Designing a minibinder for a dinitrogenase iron-molybdenum cofactor biosynthesis domain-containing protein

The target, from Planctomycetota: MKVAIPHWQGRVSPVFDVAGNVMIVEINGGVEQSRQDVVFDVEEPQVRAARLAETGADVLVCGAISWPLEMAVSAAGIEVIPQTCGDVEGVLAAFIDGRLSQGAFLMPGCCGRRRRSRVRRRRGRP

The starting binder: SSEEELEEEERKLYKKFLKAFKRVLKKYDSPPDGLSEEDFDEAYEEFDEVIEEYFEELEEIYQ

Modelled complex:
């Protein structure tokens, strides 16, 4: 299976919509088999989602993502795990180990202020 | 129809906030090992502010 992780400055990109670099990692039996870095230079949601689908990614692990892009990626059959923060290698290791849903990778840095942003108490609204 | 008008407003808003997100990335686009912990904190705060504004304006479109 393949996981896509947009990255910036060694960390998961804060916002996938404008991420220029995406690491594609092939994992088999809980072991990394290969990785490649793909440059994304398009911003239109439908085009960006199609480009991601061409990589063969099964899962996208990202920070913030807009609703139009999330819909387009999901429509391509790619599972989206949003609101993830942290060092790319740490996040990848947690994904492989099935630990990514633990709070240590949610909310530090790019997610902490979003808890305040849910002031209306309606998550996933947009 | 109002649905077509709402979709156009969303598209315009999306393009506006793409520019805002890119501005923050450019501001903090330094050498690979050059960002301090303080720089990361500032960058994430700016990203969160842009994201907050995006959602607030999006809600206003659907009022």
């Amino acid at each position: 299976m393949k996981v896509a992780i947009p990255h910036w400055q060694g960390r998961v990109s804060p916002v996938f919509d404008v991420a220029g670099n995406v690491m594609i990692v092939e994992i088999n039996g809980g072991v990394e088999q290969s990785r490649q870095d793909v440059v994304f230079d398009v911003e239109e949601p439908q085009v960006r989602a199609a480009r991601l689908a061409e990589t063969g990614a099964d899962v996208l692990v990202c920070g913030a993502i807009s609703w139009p892009l999330e819909m387009a990626v999901s429509a391509a059959g790619i599972e989206v795990i949003p609101q993830t923060c942290g060092d790319v290698e740490g996040v990848l290791a947690a994904f492989i180990d099935g630990r990514l849903s633990q709070g240590a990778f949610l909310m530090p840095g790019c997610c902490g202020r979003r808890r305040r942003s849910r002031v209306r108490r309606r998550r996933g609204r947009p | 129809s109002s649905e077509e008008e709402l979709e156009e407003e969303e598209r315009k808003l999306y393009k506006k906030f793409l520019k805002a997100f890119k501005r923050v990335l450019k501001k903090y686009d330094s050498p690979p090992d050059g960002l301090s912990e303080e720089d990361f904190d500032e960058a994430y705060e700016e990203f969160d502010e842009v994201i907050e504004e995006y959602f607030e304006e999006l809600e206003e479109i659907y009022q």

Every structure and binding effect described here is computed, not measured.

The first candidate combines K26E, L35I and Y44D. Binder K26, in helix 1, has no steady contact, loop residue L35 lies against target W8 and Q9, and Y44, in helix 2, rests on target R11 and P14 and hydrogen-bonds to R11. This variant is predicted to bind less strongly. It cannot be placed reliably on the target, and the three effects cannot be separated.

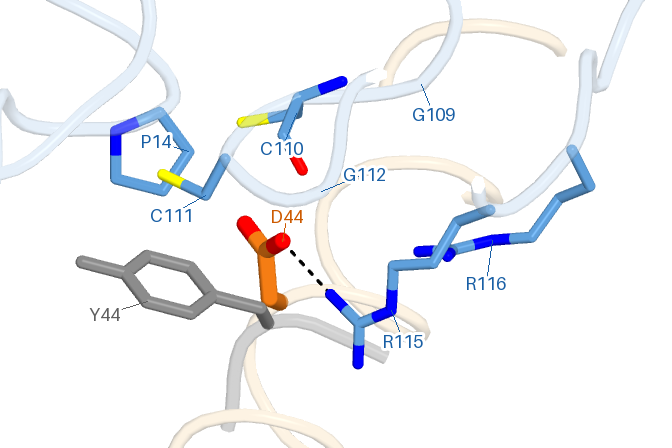
Y44D near target P14, G109 and C110, with the old side chain gray, the new one orange and target residues blue. These views use one predicted model apiece and draw its polar contacts as dashes; a bond that most other predictions lack is treated as absent in the text.

Next come L35S, F47G and I51F. In helix 2, F47 contacts target W8 and P14, and I51 contacts target V15. If you make these mutations, predicted binding goes down. No dependable pose emerges. Serine and glycine remove hydrophobic surface, and phenylalanine may crowd V15, but any could be responsible.

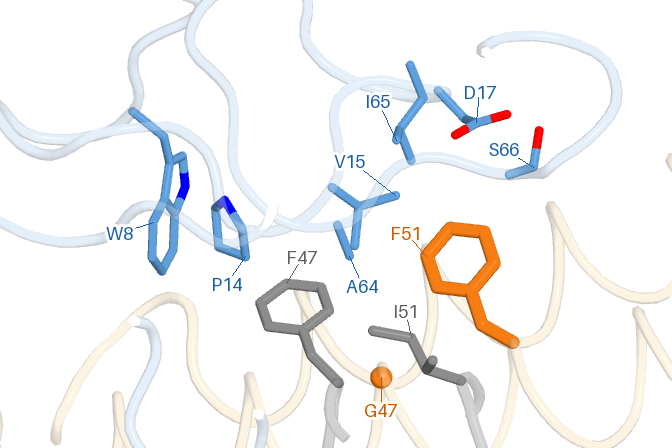
I51F and F47G near target W8, P14 and V15.

Another candidate carries K22I, L25I and Y44L. In helix 1, K22 touches target V18 and forms a salt bridge with target E43, while L25 sits on target W8 and V18. Y44 is on target R11 and P14. With these mutations, the binder is predicted to hold the target about as firmly. The pose shifts: I22 meets target V42, I25 keeps its partners, and L44 retains only P14. New contacts, including a backbone hydrogen bond from binder L35 to target Q9, may offset the losses. The starting design remains the running best.

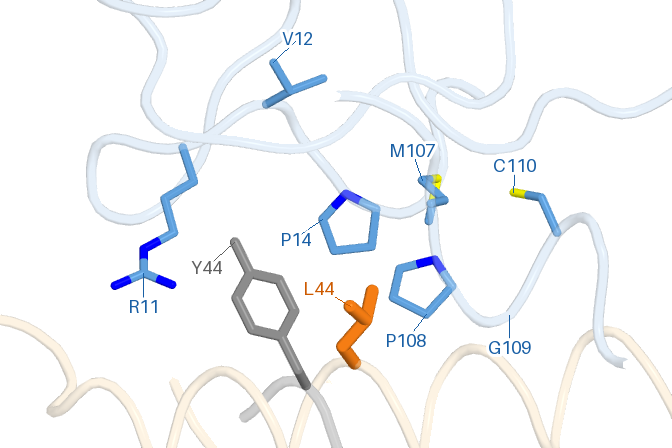
Y44L near target R11 and P14.

K22P replaces the lysine that reaches target V18 and E43. The variant is expected to bind less strongly. Its placement is uncertain, but proline cannot form the salt bridge and is likely to disturb helix 1.

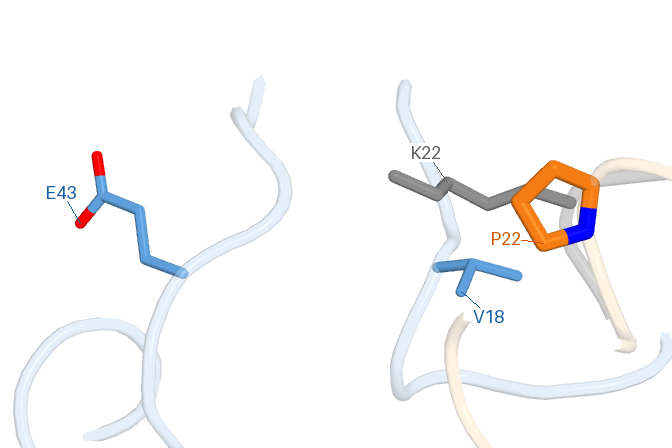
K22P beside target V18 and E43.

A43R, E52Q and Y54R all fall in helix 2. Binder A43 grazes target W8, E52 hydrogen-bonds to target S117, and Y54 grazes target S66. If you make all three, predicted binding drops sharply. There is no reliable pose. Adding positive charge near an arginine-rich target may hurt, as may extra bulk beside W8.

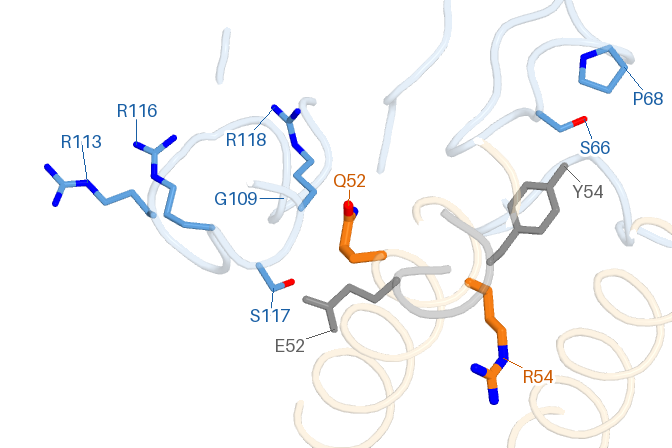
E52Q and Y54R near target S66, P68 and S117.

The next candidate is L25F with D48N and E59L. L25 lies on target W8 and V18; in helix 2, D48 contacts target R113 and E59 pairs with target R122. With this set, the modelled binder holds on about as firmly. In a shifted pose, F25 also reaches target P14, N48 only brushes target M107, and L59 has no steady partner. Extra packing may balance the lost charges. The set is not kept.

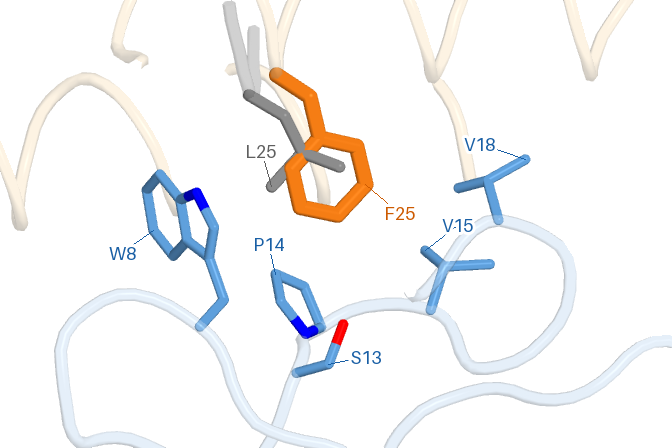
L25F among target W8, P14 and V18.

Y28M, F40L and A43S change three binder neighbours of target W8. Y28, in helix 1, rests on it, A43 grazes it, and F40, in helix 2, covers it along with target Q9 and R11. This variant is predicted to bind far less strongly. No trustworthy pose results. Losing two aromatic rings around W8 is a plausible cause, though no mutation is isolated.

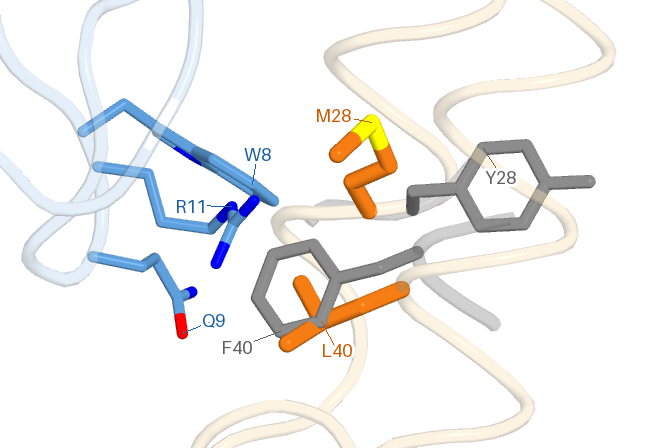
F40L and Y28M near target W8, Q9 and R11.

K22M returns to the lysine beside target V18 and E43. If you make it, computed binding goes down. The pose is unresolved. Methionine suits a helix but lacks the charge, suggesting that the salt bridge helps. Isoleucine was tolerated here, but only with two other mutations and a shifted pose.

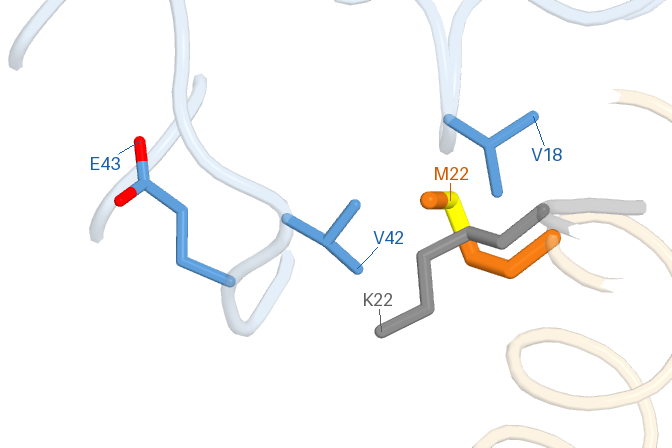
K22M near target V18, V42 and E43.

F21L changes a helix 1 residue lying on target V15 and V18. With F21L, the binder is predicted to hold the target much more firmly. Leucine keeps both valines, and the pose shifts so that binder F55 and L58 reach target W67, while K22 leaves V18. The smaller side chain may let the helices settle better against this hydrophobic patch. This becomes the running best.

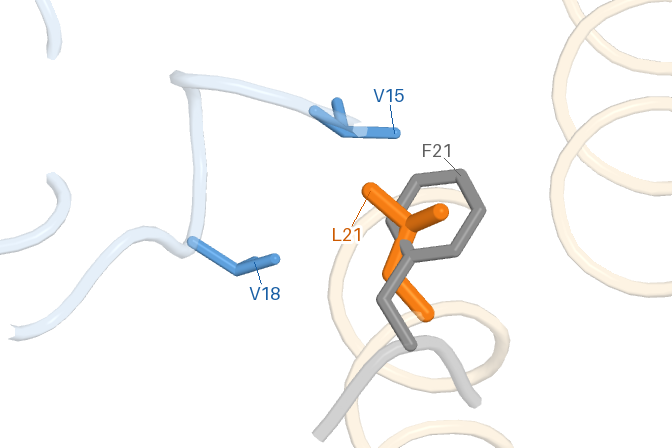
F21L against target V15 and V18.

On that background, Y44R replaces the tyrosine resting on target R11 and P14. The variant is predicted to bind less strongly. Arginine leaves both for target M107, and several contacts elsewhere rearrange. A flexible, positive side chain is presumably a poor match for a proline with an arginine nearby.

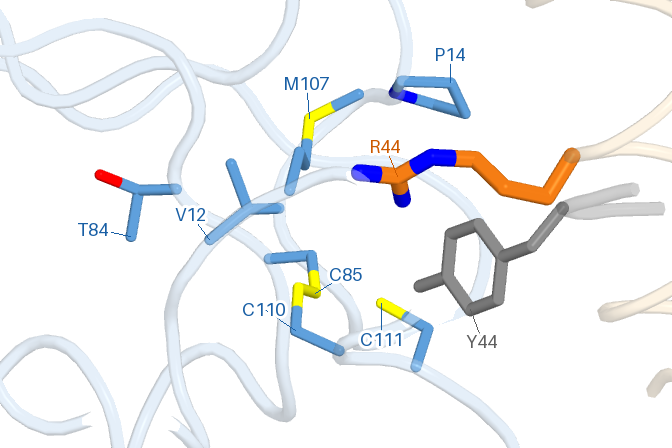
Y44R near target P14, M107 and C110.

F40W enlarges the ring covering target W8, Q9 and R11. If you make it, predicted binding goes up. Tryptophan keeps all three partners, probably covering them more fully. Binder Y28 gains a backbone hydrogen bond to Q9, F47 reaches target V15, and E52 pairs with target R120, although Y44 leaves R11 and the contacts with target W67 disappear. F40W joins F21L in the running best.

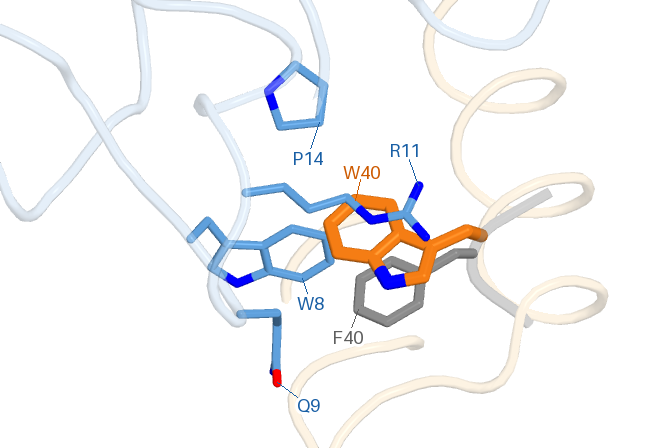
F40W against target W8, Q9 and R11.

Y44I alters a tyrosine that now contacts target P14 and C111. With Y44I, the binder is expected to hold the target less firmly. Isoleucine keeps only P14, and the pose shifts, breaking the backbone hydrogen bond to target Q9 and the salt bridge to target R120. The ring's reach seems useful, although leucine was tolerated in an earlier combination.

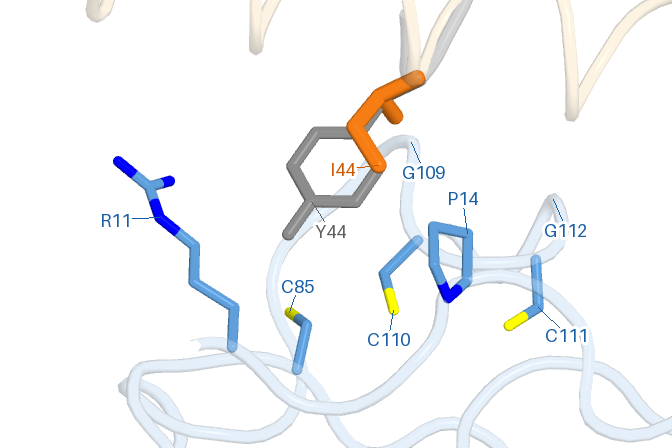
Y44I near target P14 and C111.

D29A changes a loop residue that only brushes target Q9. The variant is expected to bind about as strongly. Alanine makes the same glancing contact, so the carboxylate seems to contribute little. The running best is unchanged.

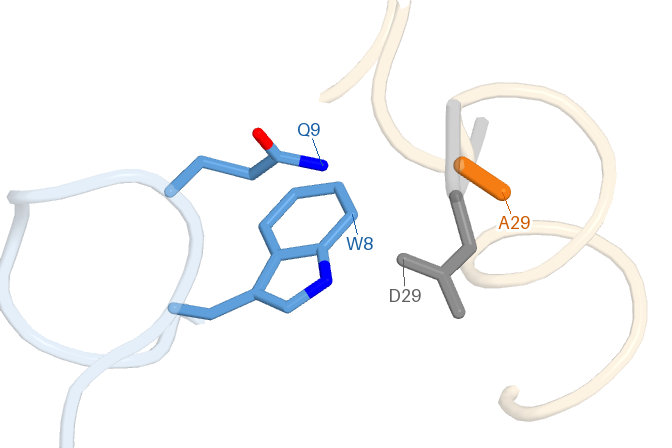
D29A near target W8 and Q9.

W40E puts an acid in place of the ring on target W8, Q9 and R11. If you make it, predicted binding falls steeply. In a shifted pose, E40 forms a salt bridge with R11, but binder E37 loses its own. One ion pair thus replaces another while the aromatic packing vanishes, which likely explains the drop.

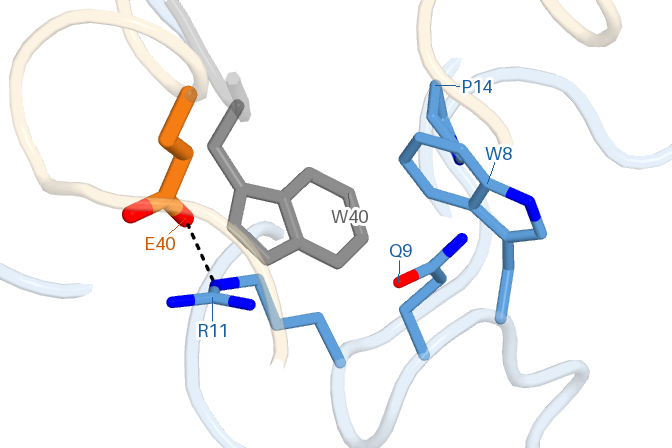
W40E near target W8, Q9 and R11.

D29N neutralizes the aspartate that brushes target Q9. With D29N, the modelled binder holds the target about as firmly. Asparagine grazes Q9 too, and the bridge from binder E52 to target R120 goes without evident cost. The mutation is not kept.

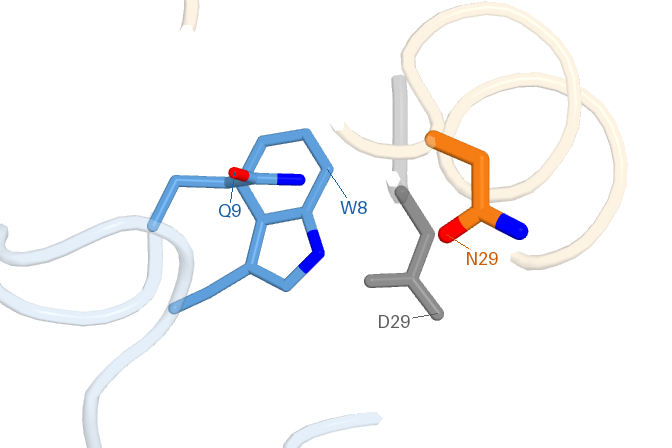
D29N near target W8 and Q9.

D41E lengthens a helix 2 acid with no steady target contact. This variant is predicted to bind about as strongly. Glutamate finds no partner either, and the bridge to target R120 again proves dispensable. The running best stands.

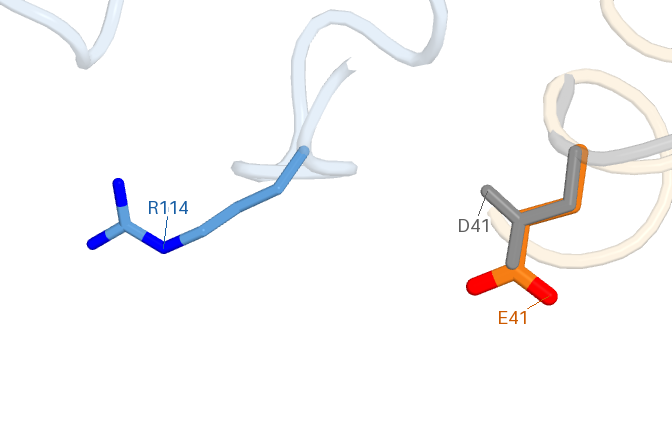
D41E near target R114.

G34P, I51M and F55E come together. Loop residue G34 grazes target Q9, I51 now only brushes target V15 and A64, and F55, in helix 2, has no steady contact. If you make these three, predicted binding goes up. M51 packs against V15 and A64, while P34 and E55 have no steady partners. Binder F17 and Y54 gain target S66, and Y54 also reaches target P68. Methionine's reach may fill a gap, proline may stiffen the loop, and glutamate may suit the target's positive charge, but the credit cannot be divided. All three are kept.

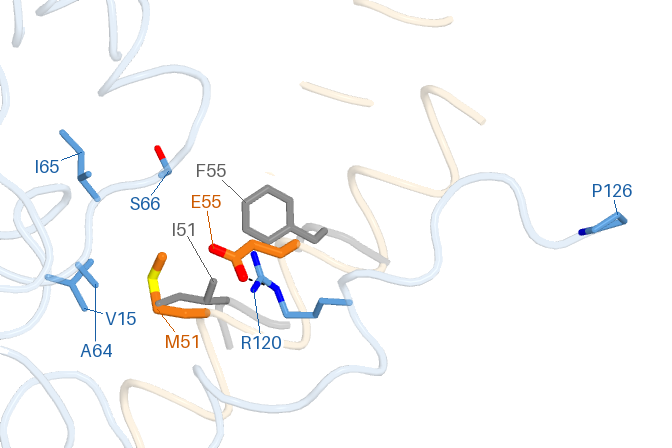
I51M and F55E near target V15, A64 and R120.

The best design overall carries F21L, G34P, F40W, I51M and F55E. It has a confidently modelled interface and is predicted to bind far more strongly than the start: SSEEELEEEERKLYKKFLKALKRVLKKYDSPPDPLSEEDWDEAYEEFDEVMEEYEEELEEIYQ

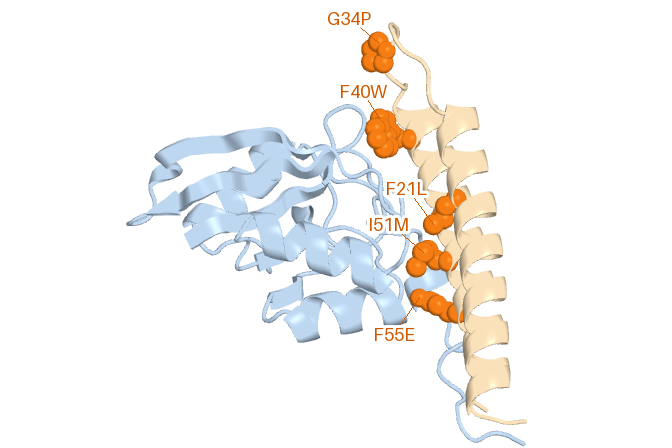
The final complex, with the target pale blue, the binder pale orange and side chains that differ from the start as orange spheres.

The predictions favor hydrophobic cover over target W8, P14, V15 and V18. Binder position 40 does best with a large aromatic, tryptophan, with L25, Y28, L35 and F47 also surrounding W8. Position 21 prefers leucine to phenylalanine on the two valines, and methionine at 51 fits against V15 and A64, though it was never tried alone. Tyrosine at 44, on P14 and hydrogen-bonded to R11, beats arginine and isoleucine.

Around this core, the models favor lysine at binder position 22, paired with target E43. They also place binder Y14 in a hydrogen bond with target D17, Y54 on target S66 and P68, and the acids E37, E45 and D48 against target R11, R113 and R114, though none of these was tested singly. Binder positions 29 and 41 tolerate the changes tried. The predictions argue against proline or methionine at 22, removing several aromatics around W8, and trading the ring at 40 for a salt bridge.